Side-chain replacements in a minibinder against an Aha1-like domain

The target was an activator of Hsp90 ATPase homologue 1/2-like C-terminal domain-containing protein from Spirochaetia. Its site combined exposed aromatic side chains and acidic residues on strands and loops with a helical stretch bearing positive charges. The binder had 63 residues and approached this surface with two helices. Nothing here was measured; every structure and every effect was computed.

Target sequence: MALLDRTKEEVKAEIYEIEVIRAPIREVFDAMTNARIIDEWGAGPSRFQARPGGKYFFWDGEMSGMICEIQAPVRMMYTLREQWWDPDWKDSMVTWTFRELDRGTELILSHSGLPGRKVREAHREGWGEYFLGPLKAYLEYRR

Starting binder sequence: MKLTSAEEDALWKFLFPLYRRLRLRLWELKRRGADPGEIEEVQNQIEAIEEWFRAYAKSDDNQ

Here is the predicted structure of the unmutated complex.
């Protein structure tokens, strides 16, 4: 049953991405939950109220939602919608998992509930290009 | 003019970074109290792209 346990989020996620970042787990977590740092690596203007029920946005509200769970520095879950989405579309759900490695952090994205196949494909590519790539570059090369 | 599915996907990849740059420009213009006409022009560009995005998202390969 180890296979079934390990793949539950993989099977249910519409987008599942793993990124290894050569930085300590707390620095990775802080870069994703501190608006001043978020603005520095390229997802600003932002707000991030890092608590259950808190609100957040990236790119001046182009992406926004509400924080459902936050367990620093290992996990957070928040809703996500884009400004251009139809008001009748339900918010999607994003879960970030952080695992400490010997020389870095394994950052795992699970994203589900997206409104249709084309939006799913666009987000799958967009996470790498507009979020994970810039985040990794900031954390690994900021000195 | 009708685009193939592949052409629509390519247009999305071109428009999405433009859309985010326009939203940042709009935020900067509003923060500085720029000319209302310039703000409106950028707003109109953003809205046109958003309308295209919604139509793109609703299209389906099986339809």
């Amino acid at each position: 049953m180890a296979l079934l346990d390990r793949t539950k989020e993989e099977v249910k996620a519409e987008i599942y991405e793993i990124e290894v970042i050569r930085a300590p787990i707390r620095e990775v977590f802080d870069a994703m939950t501190n608006a001043r740092i978020i603005d520095e690596w390229g997802a600003g203007p932002s707000r991030f109220q890092a608590r259950p029920g808190g609100k957040y946005f990236f790119w001046d509200g182009e992406m926004s939602g509400m924080i459902c769970e936050i367990q620093a520095p290992v996990r957070m879950m928040y809703t996500l919608r884009e400004q251009w989405w139809d008001p009748d579309w339900k918010d999607s759900m994003v879960t970030w998992t952080f695992r400490e490695l010997d020389r870095g952090t394994e950052l795992i994205l699970s994203h589900s509930g997206l409104p249709g196949r084309k939006v799913r494909e666009a987000h799958r590519e967009g996470w790498g290009e507009y979020f994970l790539g810039p985040l990794k570059a900031y954390l690994e090369y900021r000195r | 003019m009708k685009l193939t599915s592949a052409e629509e996907d390519a247009l999305w990849k071109f428009l999405f970074p433009l859309y985010r740059r326009l939203r940042l420009r709009l935020w900067e213009l509003k923060r500085r109290g720029a000319d209302p006409g310039e703000i409106e022009e950028v707003q109109n560009q953003i809205e046109a792209i958003e309308e295209w995005f919604r139509a793109y998202a609703k299209s389906d390969d099986n339809q």

The binder's first helix ran past the target's Trp59, Glu62 and Tyr130, while its second lay by Trp84, Trp89 and Lys118. Each mutant was made from the parent sequence, meaning the best design so far, and its replacements were carried forward only if it was predicted to improve on that parent. All replacements were in the binder.

The first mutant, proline 17 to lysine with arginine 54 to asparagine, was predicted to be far weaker than the parent sequence. Binder Pro17 had only grazed the target's Tyr130, whereas Arg54 had lain against the target's Trp84 and hydrogen bonded to its backbone. Asparagine may have been too short for that role, but the mutant could not be placed reliably on the target, and neither replacement could be singled out.

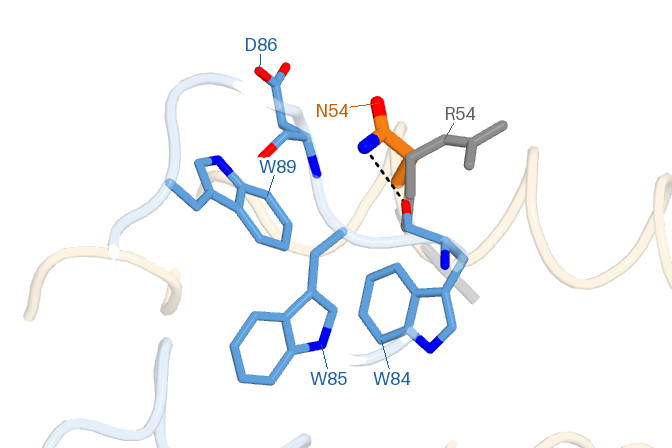
Arginine 54 to asparagine, with the old side chain in gray, the new one in orange, and target residues Trp84, Trp85, Asp86 and Trp89 in blue. Only one of the repeated predictions is pictured each time, with dashes for its possible hydrogen bonds; the text follows the consensus of the predictions, so the two can differ.

With phenylalanine 16 to tryptophan and tyrosine 19 to leucine in place, the binder was predicted to underperform the parent sequence. Phe16 had fitted against the target's Glu62, Glu82 and Tyr130; tryptophan kept Glu82 but traded the others for Ala122. Tyr19 had rested on target Glu62 and Trp84, while leucine only brushed Trp84. The original rings probably matched this surface better in shape.

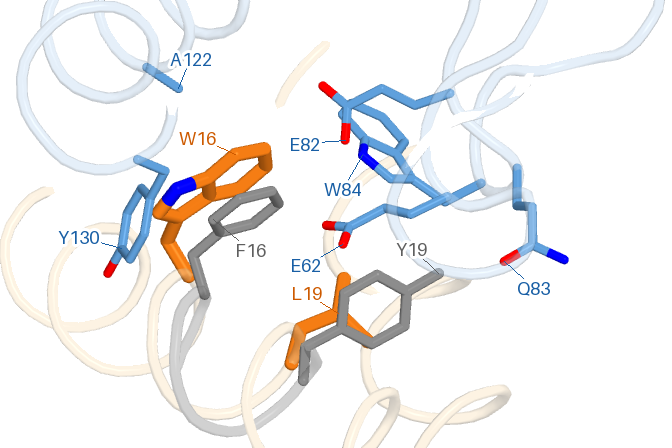
Phenylalanine 16 to tryptophan and tyrosine 19 to leucine, among target residues including Glu62, Glu82, Trp84 and Tyr130.

Changing glutamate 50 to valine and arginine 54 to proline seemed to hurt predicted binding badly. Both original residues had touched the target's Trp84, and the mutant had no dependable modelled position. Proline lacks the backbone hydrogen that a helix needs and valine is a poor helix former, so the second helix itself may have suffered.

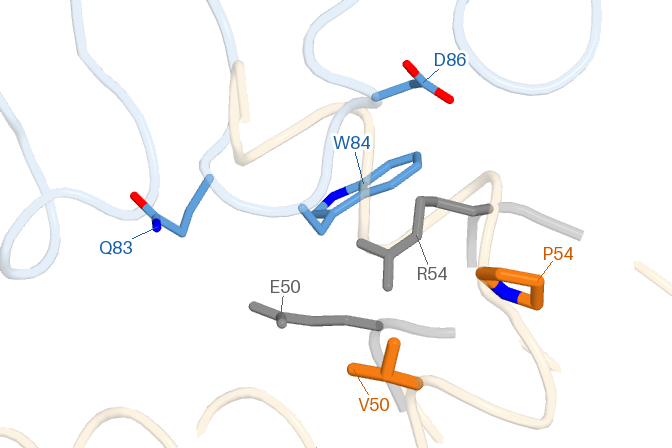
Glutamate 50 to valine and arginine 54 to proline, laid onto the earlier design's pose beside target Gln83, Trp84 and Asp86.

Glutamate 8 to glutamine with tryptophan 12 to tyrosine amounted to a predicted improvement, and this mutant became the parent sequence. Glu8 had formed a salt bridge, a pairing of opposite charges, with the target's Lys118, which glutamine touched only lightly. Tyr12 kept the contact that tryptophan had made with target Ala122 but no longer reached Trp84. These thinner contacts did not explain the gain.

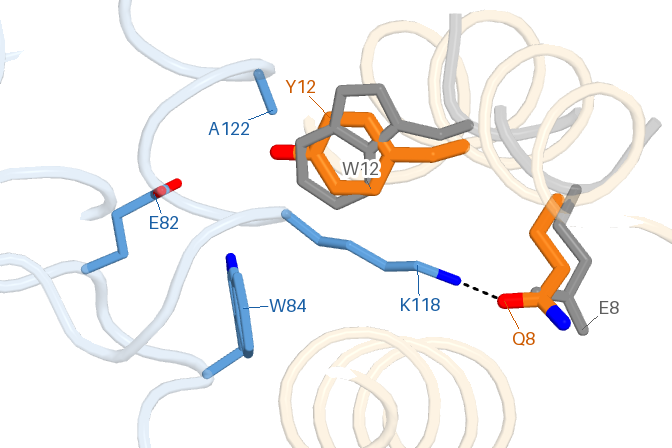
Glutamate 8 to glutamine and tryptophan 12 to tyrosine, near target Trp84, Lys118 and Ala122.

Replacing arginine 20 with tyrosine was thought to leave the binder less able to bind. Arginine had both leaned on the target's Trp59 and paired with its Glu62. Tyrosine kept the tryptophan contact but had no charge to offer the glutamate. Binder Arg23 found new hydrogen bonds to target Trp59 and Gln83, apparently without making up the loss.

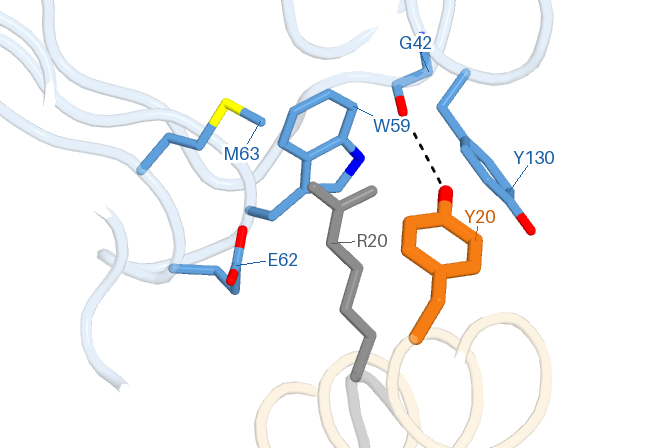
Arginine 20 to tyrosine, beside target Trp59, Glu62 and Tyr130.

Lysine 58 to tryptophan gave weaker predicted binding than the parent sequence. On the second helix, lysine had touched the target's Trp89 and formed a salt bridge with Asp86. Tryptophan spread over target Trp89, Pro115 and Gly116 but gave up that bridge, while bonds elsewhere rearranged. The charge seemed to be worth more than the added surface.

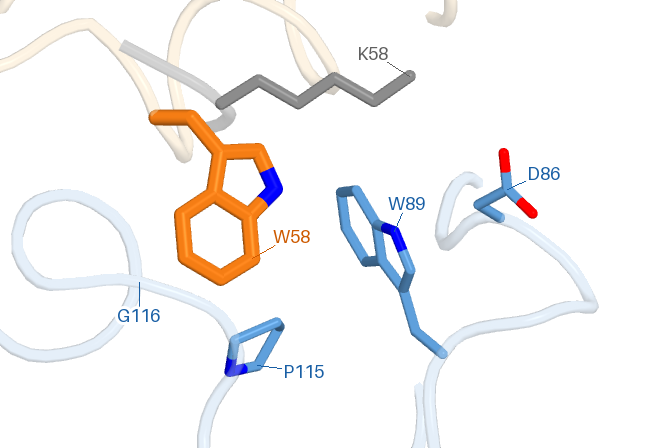
Lysine 58 to tryptophan, near target Asp86, Trp89, Pro115 and Gly116.

With tryptophan 27 changed to leucine, the binder outperformed the parent sequence in the prediction, and the replacement was kept. Both side chains rested against the target's Asp60 at this end of the first helix, so the contacts offered no clear reason. Leucine, which favors helices, may simply have done the same job with less bulk.

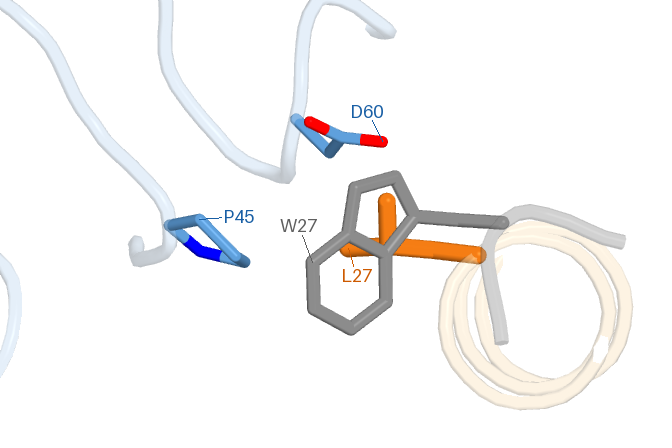
Tryptophan 27 to leucine, beside target Pro45 and Asp60.

Proline 17 to asparagine with tyrosine 56 to valine appeared to do great harm to predicted binding. Asparagine, like proline, merely skimmed the target's Tyr130, and valine still met target Lys118, though with less surface to offer than a ring. Binder Asp9 gained salt bridges to target Arg117 and Lys118, but Phe16 left target Glu62 and Arg23 lost its seat on Gln83. Either replacement could have caused this rearrangement.

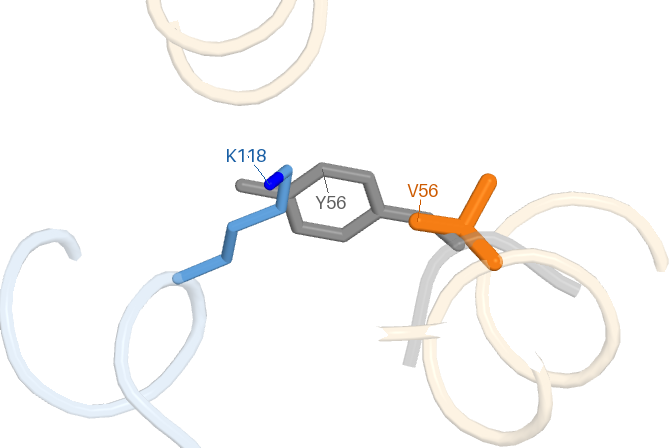
Tyrosine 56 to valine beside target Lys118, with the old binder laid onto the new pose.

Arginine 20 to tyrosine, tried again in the parent sequence that now carried Leu27, was a large predicted setback. Once more the ring retained the target's Trp59 and lost the salt bridge to Glu62, and this time binder Lys58 also parted from target Asp86. Failure as a lone replacement in two backgrounds suggested that this position needed its positive charge.

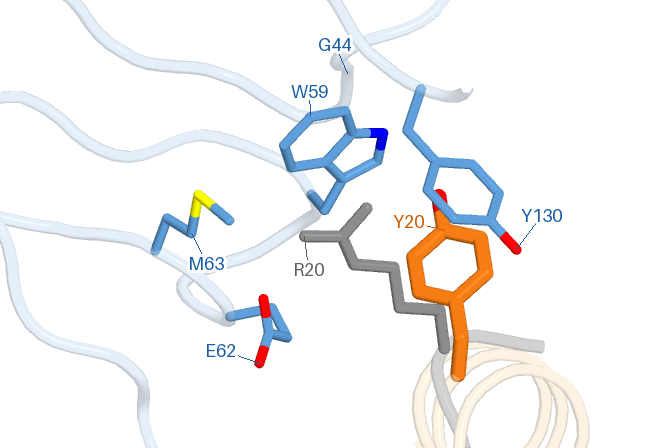
Arginine 20 to tyrosine in the Leu27 background, near target Trp59, Glu62 and Met63.

The aspartate 61 to serine mutant was expected to bind about as well as the parent sequence, and it was not kept. This residue in the binder's tail had paired with the target's Arg117 in the starting design, but it had no lasting contact in the current parent. Serine had none either, which fitted the neutral result.

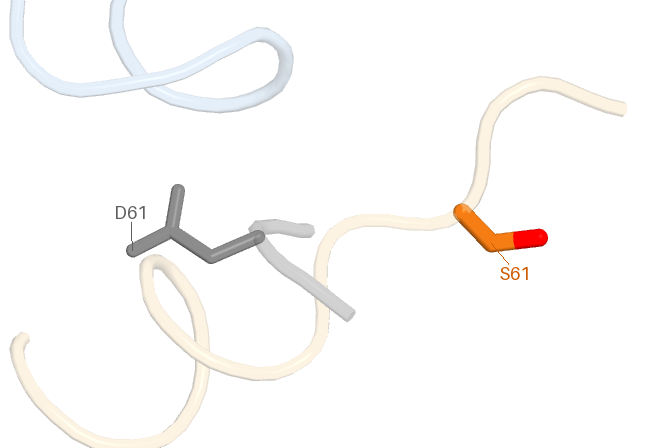
Aspartate 61 to serine, with the old binder laid onto the new pose and no target residue close enough to be drawn.

Arginine 20 to proline with leucine 27 to glutamine came out far weaker than the parent sequence in the prediction. Proline still touched the target's Glu62, but without the salt bridge or the Trp59 contact, and it probably strained the first helix. Glutamine scarcely reached target Asp60, where leucine had rested. The loss agreed with the earlier results at position 20, although glutamine may have contributed.

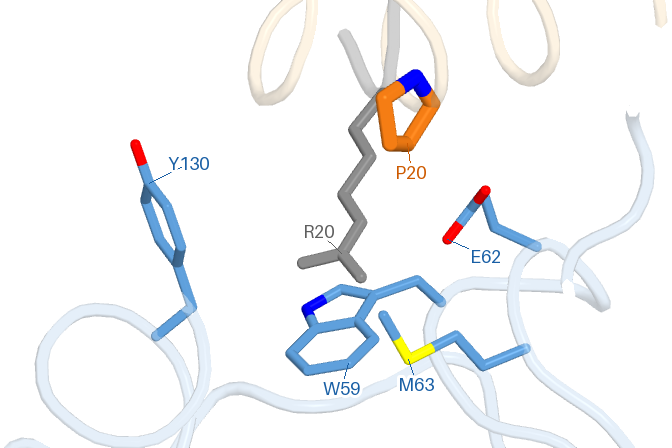
Arginine 20 to proline, near target Trp59, Glu62 and Tyr130.

Carrying glutamate 50 to arginine and alanine 57 to glycine, the binder was predicted to fall short of the parent sequence. Arg50 kept the contact with the target's Trp84 and added a hydrogen bond to Gln83. Ala57 had nestled against target Trp84 and Trp89, whereas glycine, which has no side chain and tends to loosen helices, made only faint contacts. Binder Arg20 also lost its hold on target Trp59 and its salt bridge to Glu62, so a new hydrogen bond may have come at the cost of more useful interactions.

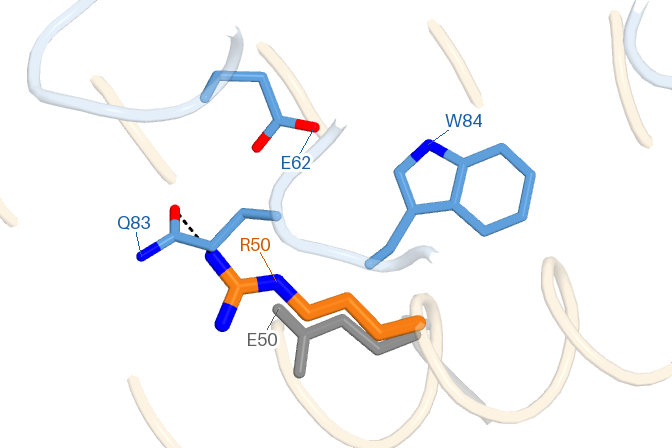
Glutamate 50 to arginine, beside target Glu62, Gln83 and Trp84.

The combination of arginine 20 to alanine and phenylalanine 53 to leucine seemed to hurt the modelled binding. Alanine was too short to keep any lasting contact with the target, while leucine still lay against target Trp84 as phenylalanine had. Losing the arginine was the likelier cause, though Leu53 was never tested alone.

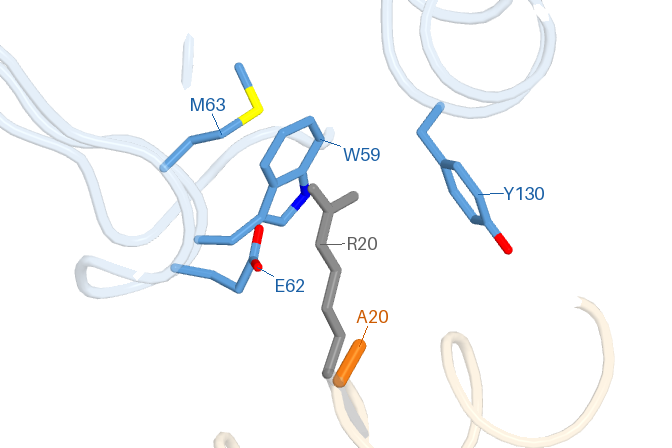
Arginine 20 to alanine, near target Trp59, Glu62 and Tyr130.

Phenylalanine 16 to leucine with alanine 57 to serine proved a severe setback in the prediction. Leucine lost the target's Glu82 and only grazed Glu62 and Tyr130. Serine retained alanine's contacts with target Trp84 and Trp89 and added a hydrogen bond to the Pro115 backbone. The missing ring was the more visible loss, but a polar hydroxyl beside the tryptophans may also have been unfavorable.

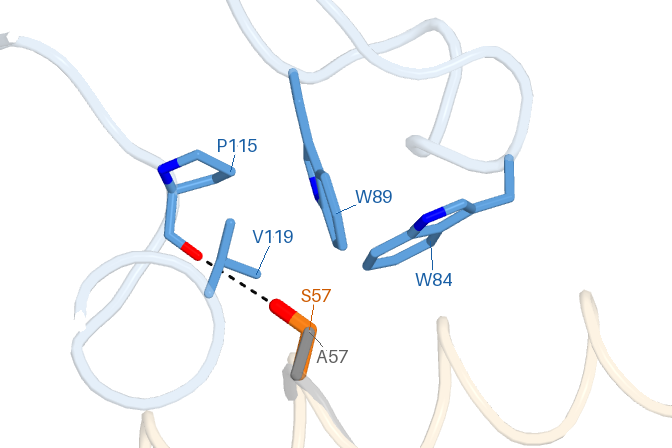
Alanine 57 to serine, among target Trp84, Trp89, Pro115 and Val119.

Phenylalanine 16 to leucine with tyrosine 56 to glutamine was thought to leave the binder much less able to bind. Leucine touched the target's Ala122 instead of phenylalanine's usual partners, while glutamine stayed against target Lys118. The whole binder shifted, drawing Arg20 away from target Trp59. Since both larger and smaller residues at position 16 had appeared only in poorer mutants, phenylalanine plausibly helped to seat the first helix.

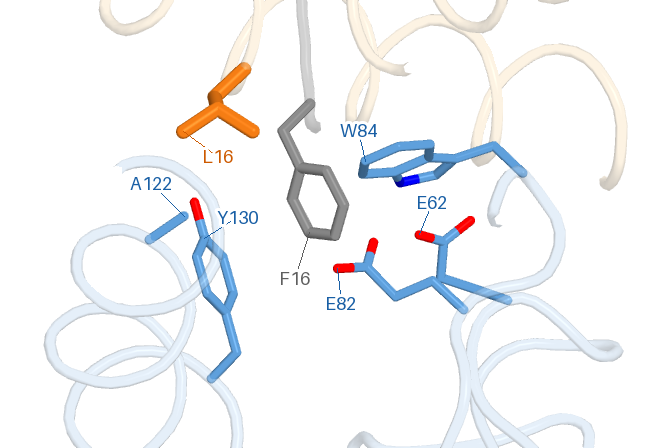
Phenylalanine 16 to leucine, near target Glu62, Glu82, Ala122 and Tyr130.

Glutamate 28 to aspartate with tyrosine 56 to tryptophan gave stronger predicted binding than the parent sequence, and both replacements were carried forward. Neither acid at position 28 held a contact with the target. Tyr56 had rested only on the target's Lys118, whereas tryptophan's broader ring system also reached Trp84 and Val119, and binder Asp9 gained a salt bridge to Lys118. This wider nonpolar contact was the likely source of the gain, consistent with the poor mutants containing valine or glutamine here, although tryptophan was not tested alone.

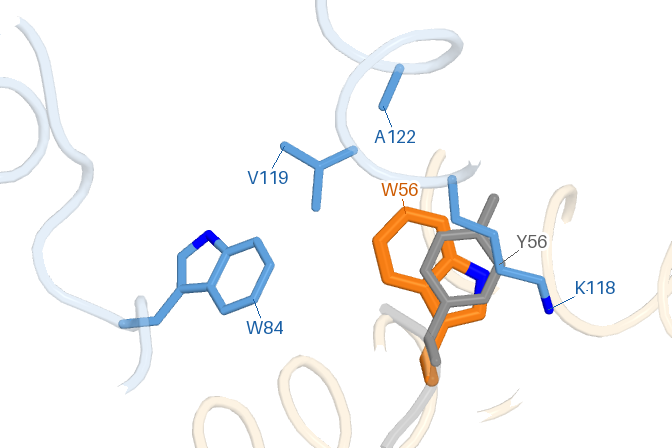
Tyrosine 56 to tryptophan, among target Trp84, Lys118, Val119 and Ala122.

With alanine 57 changed to phenylalanine, the binder was expected to underperform the parent sequence. The ring kept the target's Trp84 and Trp89 and extended to Pro115, Gly116 and Val119. However, the salt bridges from binder Asp9 to target Lys118 and from binder Lys58 to target Asp86 disappeared. The extra bulk may have pushed the binder out of reach of those partners.

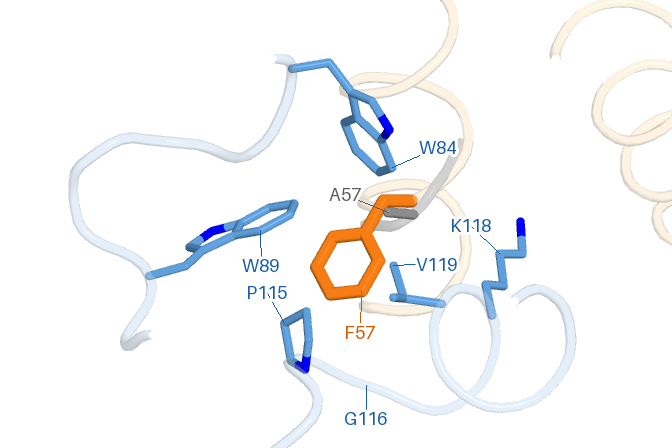
Alanine 57 to phenylalanine, among target residues including Trp84, Trp89, Pro115 and Val119.

Arginine 54 to tyrosine with aspartate 60 to tryptophan appeared to hurt predicted binding. Tyr54 hydrogen bonded to the target's Asp86 and touched Trp89, but it abandoned Trp84, including the bond to its backbone. In the binder's tail, Asp60 had formed a salt bridge with target Arg117; tryptophan lay against Arg117 and Lys118 without pairing with their charges. Either loss could have accounted for the decline.

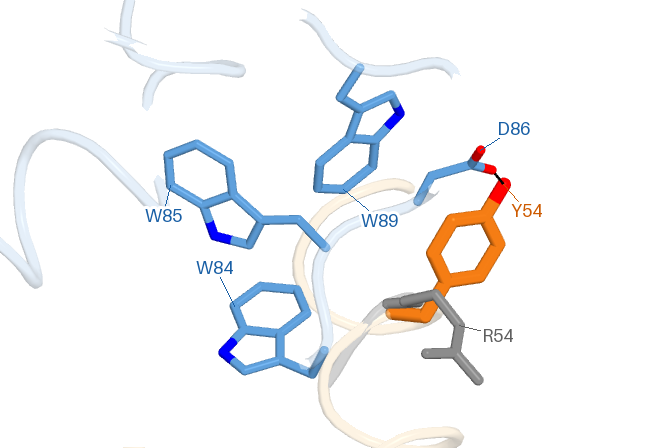
Arginine 54 to tyrosine, near target Trp84, Trp85, Asp86 and Trp89.

The best design overall combined glutamate 8 to glutamine, tryptophan 12 to tyrosine, tryptophan 27 to leucine, glutamate 28 to aspartate and tyrosine 56 to tryptophan. It was predicted to bind far better than the starting design, and its interface was modelled with confidence.

Final binder sequence: MKLTSAEQDALYKFLFPLYRRLRLRLLDLKRRGADPGEIEEVQNQIEAIEEWFRAWAKSDDNQ

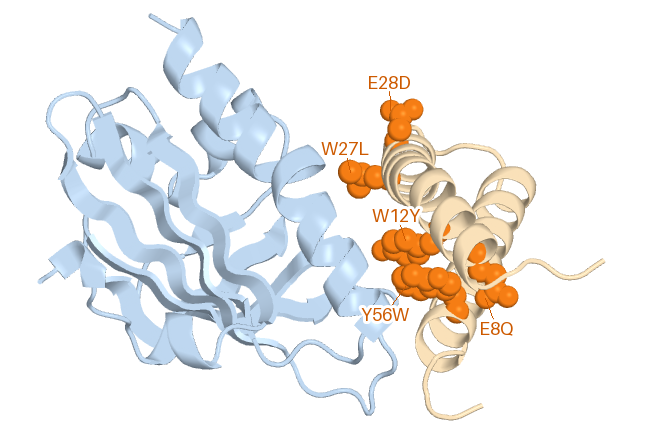
The whole final complex, with the target in pale blue, the binder in pale orange and the side chains that differ from the start as orange spheres.

Taken together, the predictions favored a binder that covered the target's aromatic residues while pairing with the charges around them. On the first helix, the clearest preference was for Arg20, long enough to lie on target Trp59 and charged to meet Glu62. Phe16 appeared to be the best-sized residue tried against target Glu62, Glu82 and Tyr130, with Tyr19 and Arg23 extending the contact toward Trp84 and Gln83. Leucine was preferred to tryptophan at position 27, and Gln8 with Tyr12 was favored as a pair.

On the second helix, the predictions favored surrounding target Trp84 with Glu50, Phe53, Arg54, a large aromatic residue at 56 and a small nonpolar alanine at 57. They also favored a positive Lys58 for target Asp86, while the binder's acidic Asp9 and Asp60 complemented target Lys118 and Arg117. Evidence from paired replacements remained less certain than that from single ones. The changes to avoid, by these predictions, were new prolines or glycines within the helices, smaller side chains at 16 or 56, bulk at 57, and aromatic rings that gained surface by giving up the salt bridges at 20 or 58.